A minibinder for an archaeal NFACT RNA-binding domain

Our starting design is a 65-residue minibinder that lays its third strand along an archaeal NFACT RNA-binding domain-containing protein. All structures and binding outcomes here come from computation, not measurement.

Target sequence: MANFRKFTTSSGKIVLGGKSAENNEKLIKQVNPEETVLHTKAPGSPFANLKGKATKKDIKEAAVFCARYSQDWRDNKKDMIVHYFKGKDIYKNKLMPTGTFGVRKFKEITVKKEDIEKFQGEQK

Starting binder: MSREERLKRHLKRKYNAMFEKDGNKVTVYVSLARDVDRAEIVEDVKRILGNTDLDVVFGEFLRSF

Folding the sequences together gives this model.
């Protein structure tokens, strides 16, 4: 049974996060085409899905959440680049193993170390 | 070893990249985690496949855990 990480932004939007390569596969299957998805630039990141319509503030908060649970954060504890894109821009072909996805276009945001450190974790 | 197998090994080793070919179109998938010289990749693709008229385009991929 798939259990996603869950975080609620300050505006009340839900962000779901994958816990493993296989869990990310299940997460991506439930993303709606116009919803925001996030992943750190570095490998070893959850895919995060910001449910519903995203504001810039929601995206920033979701990016902190994504970075906080990434391998790159665990290893380096530095400012991080997070990519974000729409569900419709994600694809999977036969070349791509479990947990690897193509992205047709993306934007990026830099998440400050200080903001990741202040992150309180999954919300109730 | 075929030209396509040589290209597959070369792209993986040198760029951590993958490709697919559909007729004259070659789509090279590059990792967003890594900056690569795309002009150099185009040159390598054409040289290894022995065809200078290929339409080389790029896609990007992300790898989770």
């Amino acid at each position: 049974m798939a259990n996603f990480r869950k975080f609620t932004t300050s505006s009340g939007k839900i962000v779901l996060g994958g816990k493993s390569a296989e869990n990310n596969e299940k997460l991506i299957k439930q993303v709606n085409p116009e919803e925001t998805v996030l992943h750190t630039k570095a490998p070893g990141s959850p895919f995060a899905n910001l449910k519903g319509k995203a504001t810039k503030k929601d995206i920033k908060e979701a990016a902190v959440f994504c970075a906080r649970y990434s391998q790159d954060w665990r290893d380096n504890k530095k400012d991080m680049i997070v990519h974000y894109f729409k569900g419709k821009d994600i694809y999977k072909n036969k070349l791509m193993p479990t947990g690897t996805f193509g992205v047709r276009k993306f934007k990026e945001i830099t998440v400050k170390k200080e903001d990741i450190e202040k992150f309180q974790g999954e919300q109730k | 070893m075929s030209r396509e197998e040589r290209l597959k090994r070369h792209l993986k080793r040198k760029y951590n990249a993958m490709f697919e070919k559909d007729g004259n179109k070659v789509t090279v998938y590059v990792s967003l985690a890594r900056d690569v010289d795309r002009a150099e990749i185009v040159e390598d693709v054409k040289r290894i496949l022995g065809n200078t008229d290929l339409d080389v385009v790029f896609g990007e991929f992300l790898r989770s855990f």

On that strand, the binder's Glu60 and Leu62 form backbone hydrogen bonds with the target's Val103 and Phe101. Just beyond, its Ser64 sits by the target's Asn24 and Phe47, and its Phe65 rests against the loops around Lys19 and Pro46. Elsewhere, the binder's Met18 and Tyr29 meet the target loop carrying Leu95, while its Leu32 reaches His83 and Phe106. We compare each variant with the baseline, the best design up to that point.

1. We begin with p.Ser64Glu. The binder's serine hydrogen-bonds to the target's Asn24 and Gly99 and touches Phe47. The variant ranks lower, and the starting design stays as the baseline. No reliable placement on the target emerges, perhaps because a long, charged side chain does not fit here.

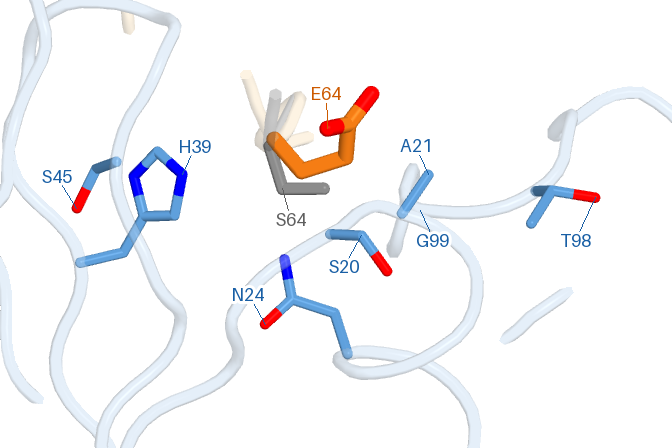
The p.Ser64Glu substitution near Asn24, His39 and Gly99, with the old side chain gray, the new one orange and target residues blue. These views use one predicted model apiece and draw its polar contacts as dashes; a bond that most other predictions lack is treated as absent in the text.

2. In p.Leu62Ala, we shorten a side chain that contacts the target's His39, Phe47, Phe85 and Val103. Predicted binding is improved, and this becomes the baseline. Alanine keeps His39, Phe47 and the backbone bond to Phe101, while the binder's Leu32 now reaches Val103. Leucine may have been crowding the site, so that a smaller group lets the strand settle.

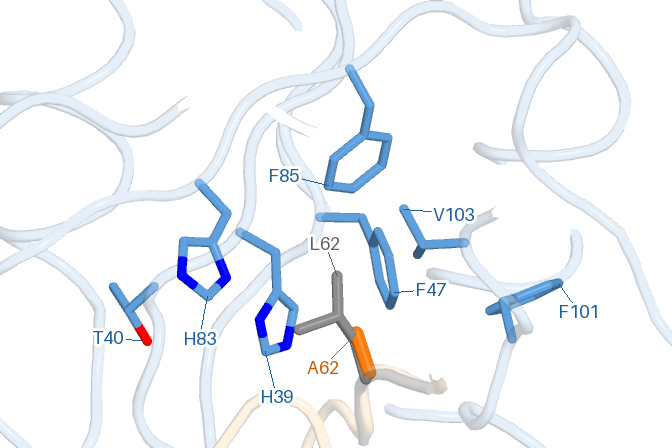
Position 62 in p.Leu62Ala, with the target's His39, Phe47, Phe85 and Val103.

3. Next comes p.Met18Trp, where the binder's methionine leans against the target's Leu95. It scores far below the baseline and is dropped. The complex can no longer be modelled with confidence; a rigid double ring may be too bulky where a flexible chain fits.

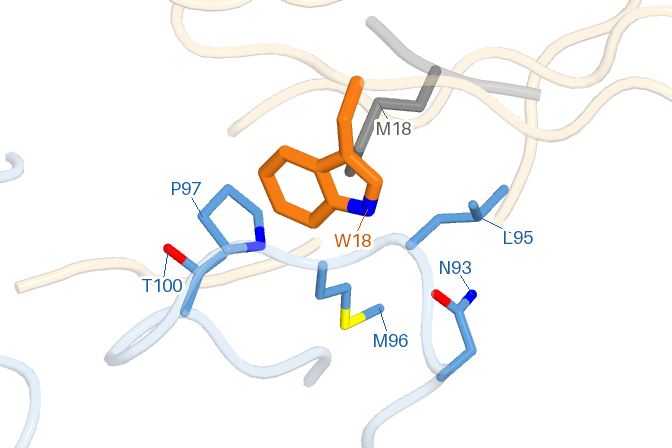
The p.Met18Trp substitution beside the target's Leu95, Met96 and Pro97.

4. With p.Ser64Ala, we remove the hydroxyl from a residue that hydrogen-bonds to the target's Asn24 and Gly99. This variant ranks higher and is carried forward. Alanine still touches Asn24 and Phe47 and keeps the backbone bond to Gly99, and the binder's Phe65 gains a backbone bond to the target's Ser45. The hydroxyl's bonds may not have repaid the cost of taking it out of water.

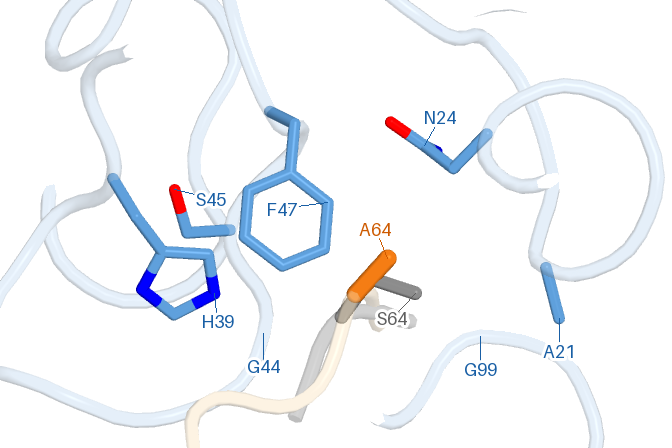
Position 64 in p.Ser64Ala, with the target's Asn24, Ser45, Phe47 and Gly99.

5. The substitution p.Ala62Ser adds a hydroxyl to the methyl that touches the target's His39 and Phe47. It is predicted to be very harmful, so alanine stays. Serine does hydrogen-bond to His39, but a polar group is probably a poor neighbour for the ring of Phe47.

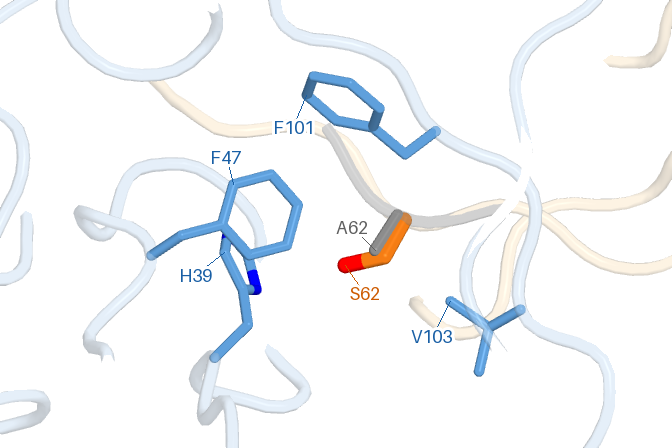
The p.Ala62Ser substitution near the target's His39 and Phe47.

6. Now consider p.Ala33Ser, in a binder loop where alanine touches the target's Pro43. The variant is superior by the score and becomes our baseline. Serine keeps that contact and adds a hydrogen bond to the backbone of the target's Lys41, which plausibly steadies the two loops against each other.

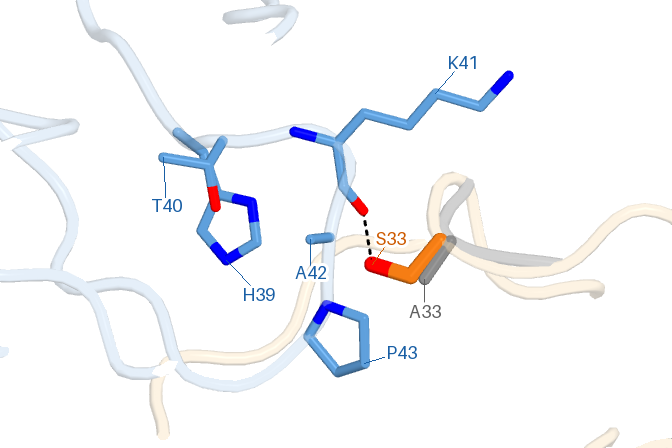
Position 33 in p.Ala33Ser, beside the target's Lys41, Ala42 and Pro43.

7. In p.Phe61Tyr, we modify a ring that rests on the target's Thr100. Predicted binding is essentially unchanged, and we keep phenylalanine. Tyrosine makes the same contact, and its hydroxyl finds no partner on the target.

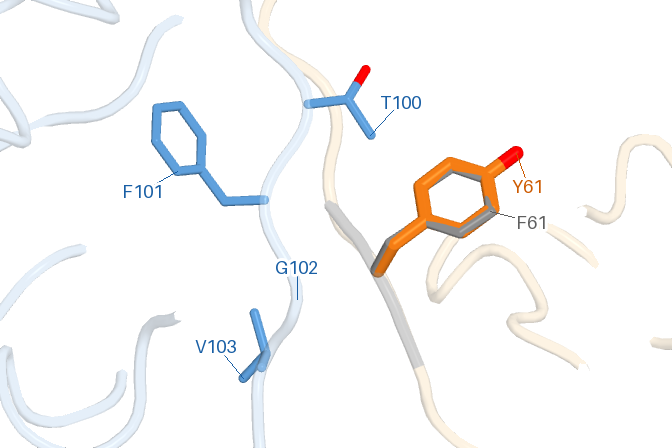
The p.Phe61Tyr substitution next to the target's Thr100 and Phe101.

8. We turn to p.Arg63Lys. The binder's arginine bonds to the target's His39 through its own backbone. The substitution is predicted to be harmless but no gain, so it is not adopted. Lysine preserves that bond and is likewise long and positively charged, which may be all this position asks.

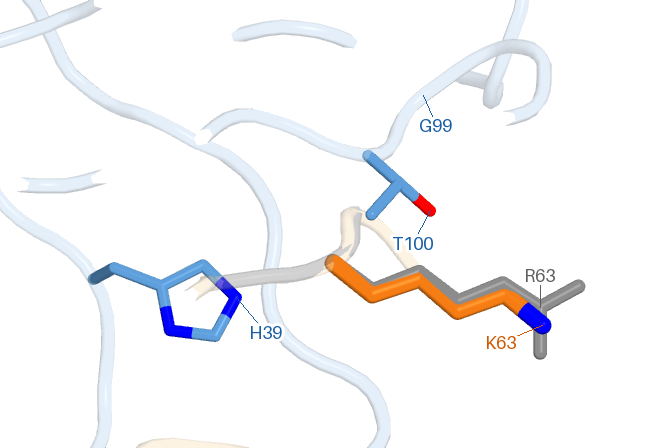
Position 63 in p.Arg63Lys, with the target's His39, Gly99 and Thr100.

9. With p.Leu32Ser, we replace a loop residue that lies against the target's Val103 and Phe106. The variant ranks much lower and is set aside. Serine only grazes the target's Lys41. The binder's Tyr29 loses Asn93 and Leu95 and meets Gly102, while its Glu20 trades Leu95 for Tyr91 and a salt bridge with Arg104. Losing a hydrophobic anchor seems to let this whole side of the binder shift.

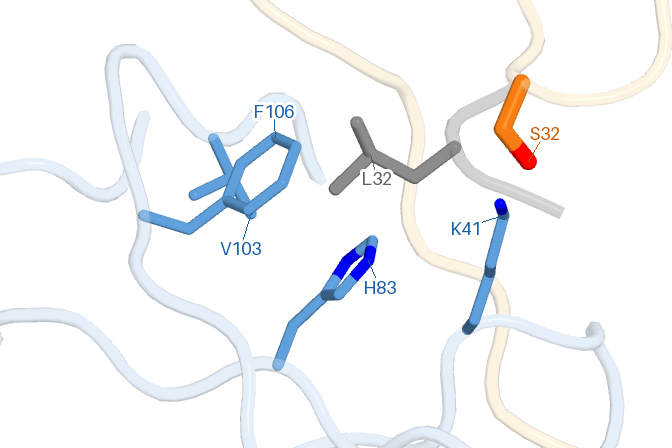
The p.Leu32Ser substitution among the target's Lys41, His83, Val103 and Phe106.

10. We revisit p.Ala62Ser, now with Ser33 in the binder; the alanine still touches the target's His39 and Phe47. It scores below the baseline, which stands. This time serine keeps Phe47 and the backbone bond to Phe101 but has no contact with His39. Its hydroxyl is left without a bond to the target, again suggesting that the site prefers a nonpolar group.

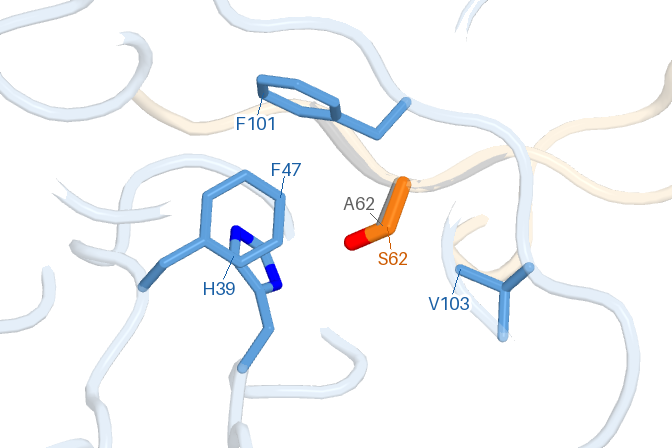
Position 62 in p.Ala62Ser, with the target's His39, Phe47 and Phe101.

11. The substitution p.Ala62Trp puts a large aromatic group in place of that same methyl by the target's His39 and Phe47. Predicted binding is sharply reduced, and we discard it. There is no trustworthy bound arrangement to inspect, but if leucine is already too large, tryptophan probably cannot fit.

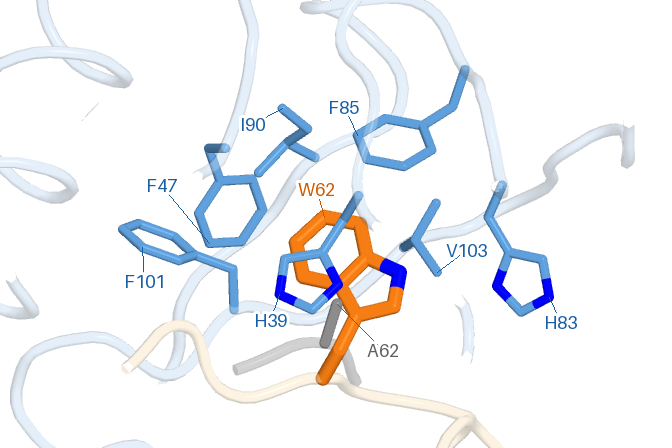
The p.Ala62Trp substitution among the target's His39, Phe47, His83, Phe85 and Val103.

12. In p.Ala62Gly, we remove the methyl that meets the target's His39 and Phe47. This is far inferior by the score, and alanine remains. Both contacts vanish, leaving the backbone bond to Phe101, though the binder's Leu32 picks up the target's His83. Glycine likely leaves a gap and makes the strand more flexible.

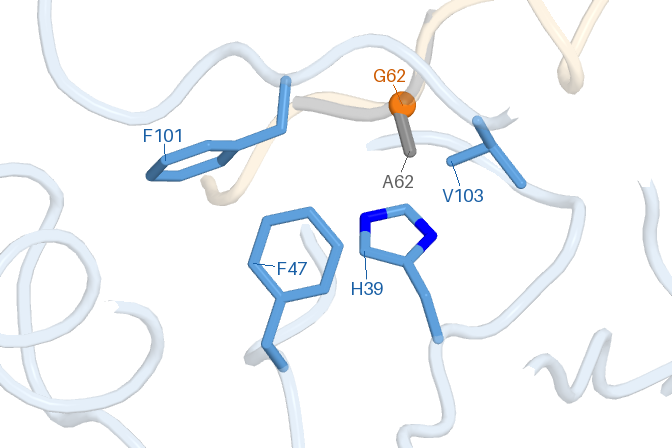
Position 62 in p.Ala62Gly, near the target's His39, Phe47 and Phe101.

13. With p.Arg63Asp, we reverse the charge of the residue whose backbone bonds to the target's His39. The variant scores far below the baseline and is not kept. That bond survives and the binder's Leu32 gains the target's His83, but its Ser33 loses Lys41 and Pro43, and its Phe65 loses the bond to Ser45. The contacts at position 63 itself do not explain this; the negative charge, or aspartate's poor fit to strands, may unsettle the region.

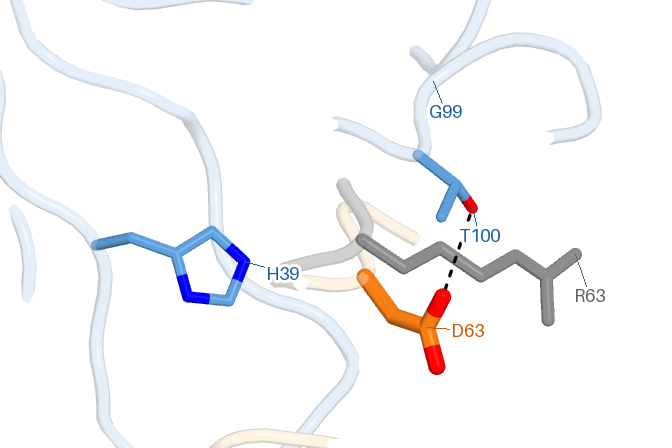
The p.Arg63Asp substitution near the target's His39, Gly99 and Thr100.

14. On the binder's first strand, p.Glu20Asp shortens an acidic residue that touches the target's Leu95. The variant ranks about level with the baseline, so glutamate stays. Aspartate holds the same contact and charge, and the extra length seems to matter little.

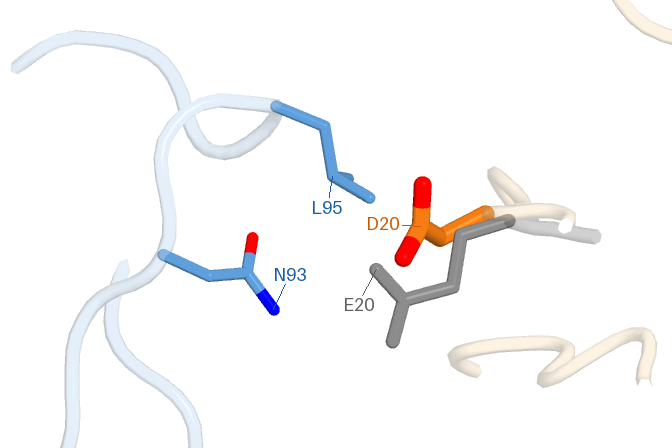
Position 20 in p.Glu20Asp, with the target's Asn93 and Leu95.

15. In p.Ala64Val, we enlarge the side chain beside the target's Asn24 and Phe47. The substitution is predicted to be strongly harmful and is dropped. Valine adds contacts with Ala21, Pro46 and Gly99, but the binder's Phe65 loses the target's Gly44. The added contacts probably reflect crowding, with the branched side chain nudging the binder's tail aside.

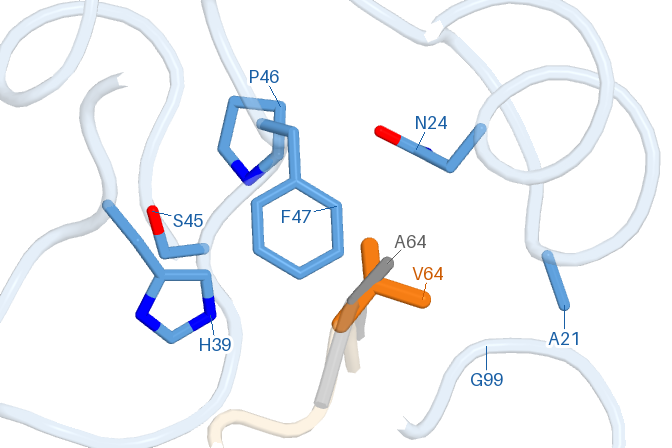
The p.Ala64Val substitution among the target's Ala21, Asn24, Pro46, Phe47 and Gly99.

16. At the binder's C-terminus, p.Phe65Tyr alters a residue that contacts the target's Lys19, Ser20, Gly44, Ser45 and Pro46. Predicted binding is about unchanged, and the baseline holds. Tyrosine keeps these contacts and adds hydrogen bonds to the target's Arg5 and the backbone of Tyr69. Those bonds may simply replace ones otherwise made with water.

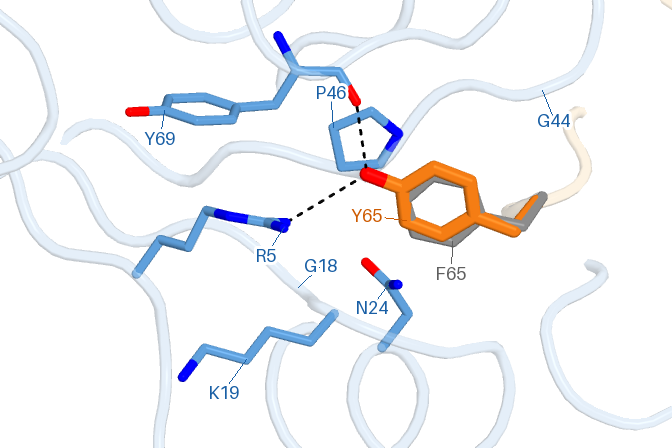
Position 65 in p.Phe65Tyr, with the target's Arg5, Lys19, Pro46 and Tyr69.

17. The substitution p.Ala64Glu places a charge where alanine touches the target's Asn24 and Phe47. It ranks far lower, and we retain alanine. As with the earlier glutamate here, no dependable bound structure results, consistent with a site too tight and too nonpolar for it.

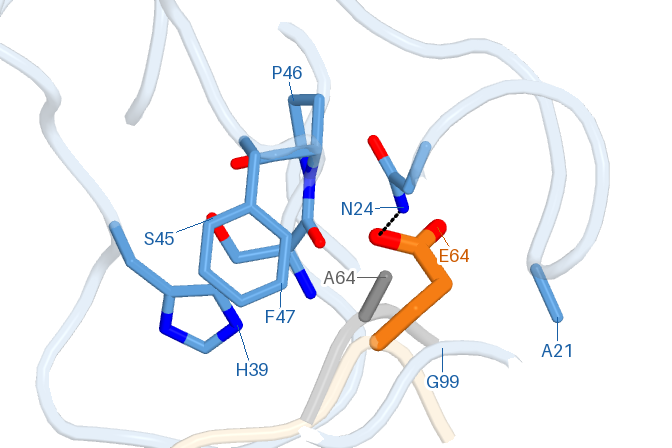
The p.Ala64Glu substitution near the target's Asn24, His39 and Phe47.

18. With p.Ala64Ser, we restore the starting residue in place of the alanine by the target's Asn24 and Phe47. The variant is much inferior by the score and is not adopted. The side-chain hydrogen bonds to Asn24 and Gly99 return, while the binder's Ser33 loses the target's Pro43. Once more, a plain methyl appears to suit this spot better than a hydroxyl, even a bonded one.

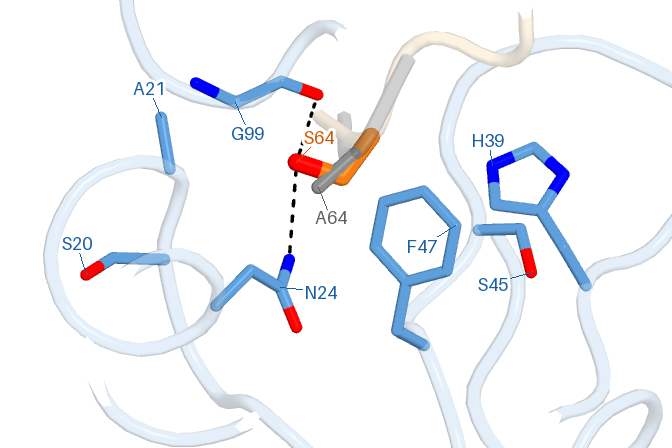
Position 64 in p.Ala64Ser, with the target's Asn24, Phe47 and Gly99.

The best design overall is therefore variant 6, carrying p.Ala33Ser/p.Leu62Ala/p.Ser64Ala. It ranks far higher than the starting design, and its interface is predicted with confidence.

Final binder: MSREERLKRHLKRKYNAMFEKDGNKVTVYVSLSRDVDRAEIVEDVKRILGNTDLDVVFGEFARAF

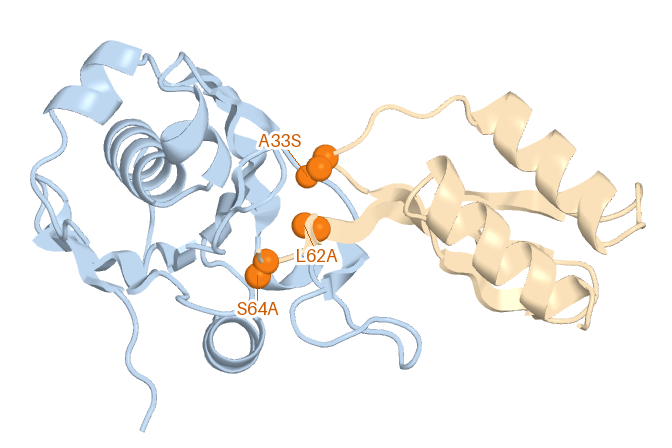
The whole final complex, with the target pale blue, the binder pale orange and the side chains that differ from the start as orange spheres.

So what does this target want? The predictions favor a binder strand and tail held by backbone hydrogen bonds, from positions 60, 62, 64 and 65 to the target's Val103, Phe101, Gly99 and Ser45. At binder positions 62 and 64, both against the target's Phe47, they favor alanine: small and nonpolar. Around this core, they favor hydrophobic Leu32 against the target's Val103 and Phe106, and Ser33 bonded to the backbone of its Lys41. The binder's Met18 and Tyr29 cover the target's Leu95 and Met96, although no substitution tests Tyr29.

The predictions allow phenylalanine or tyrosine at binder positions 61 and 65, arginine or lysine at 63, and either acidic residue at 20. They argue against leucine, tryptophan, serine or glycine at 62, against serine, valine or glutamate at 64, and against tryptophan at 18, serine at 32 and aspartate at 63. At the core of this modelled interface, a close fit counts for more than extra contacts or side-chain hydrogen bonds.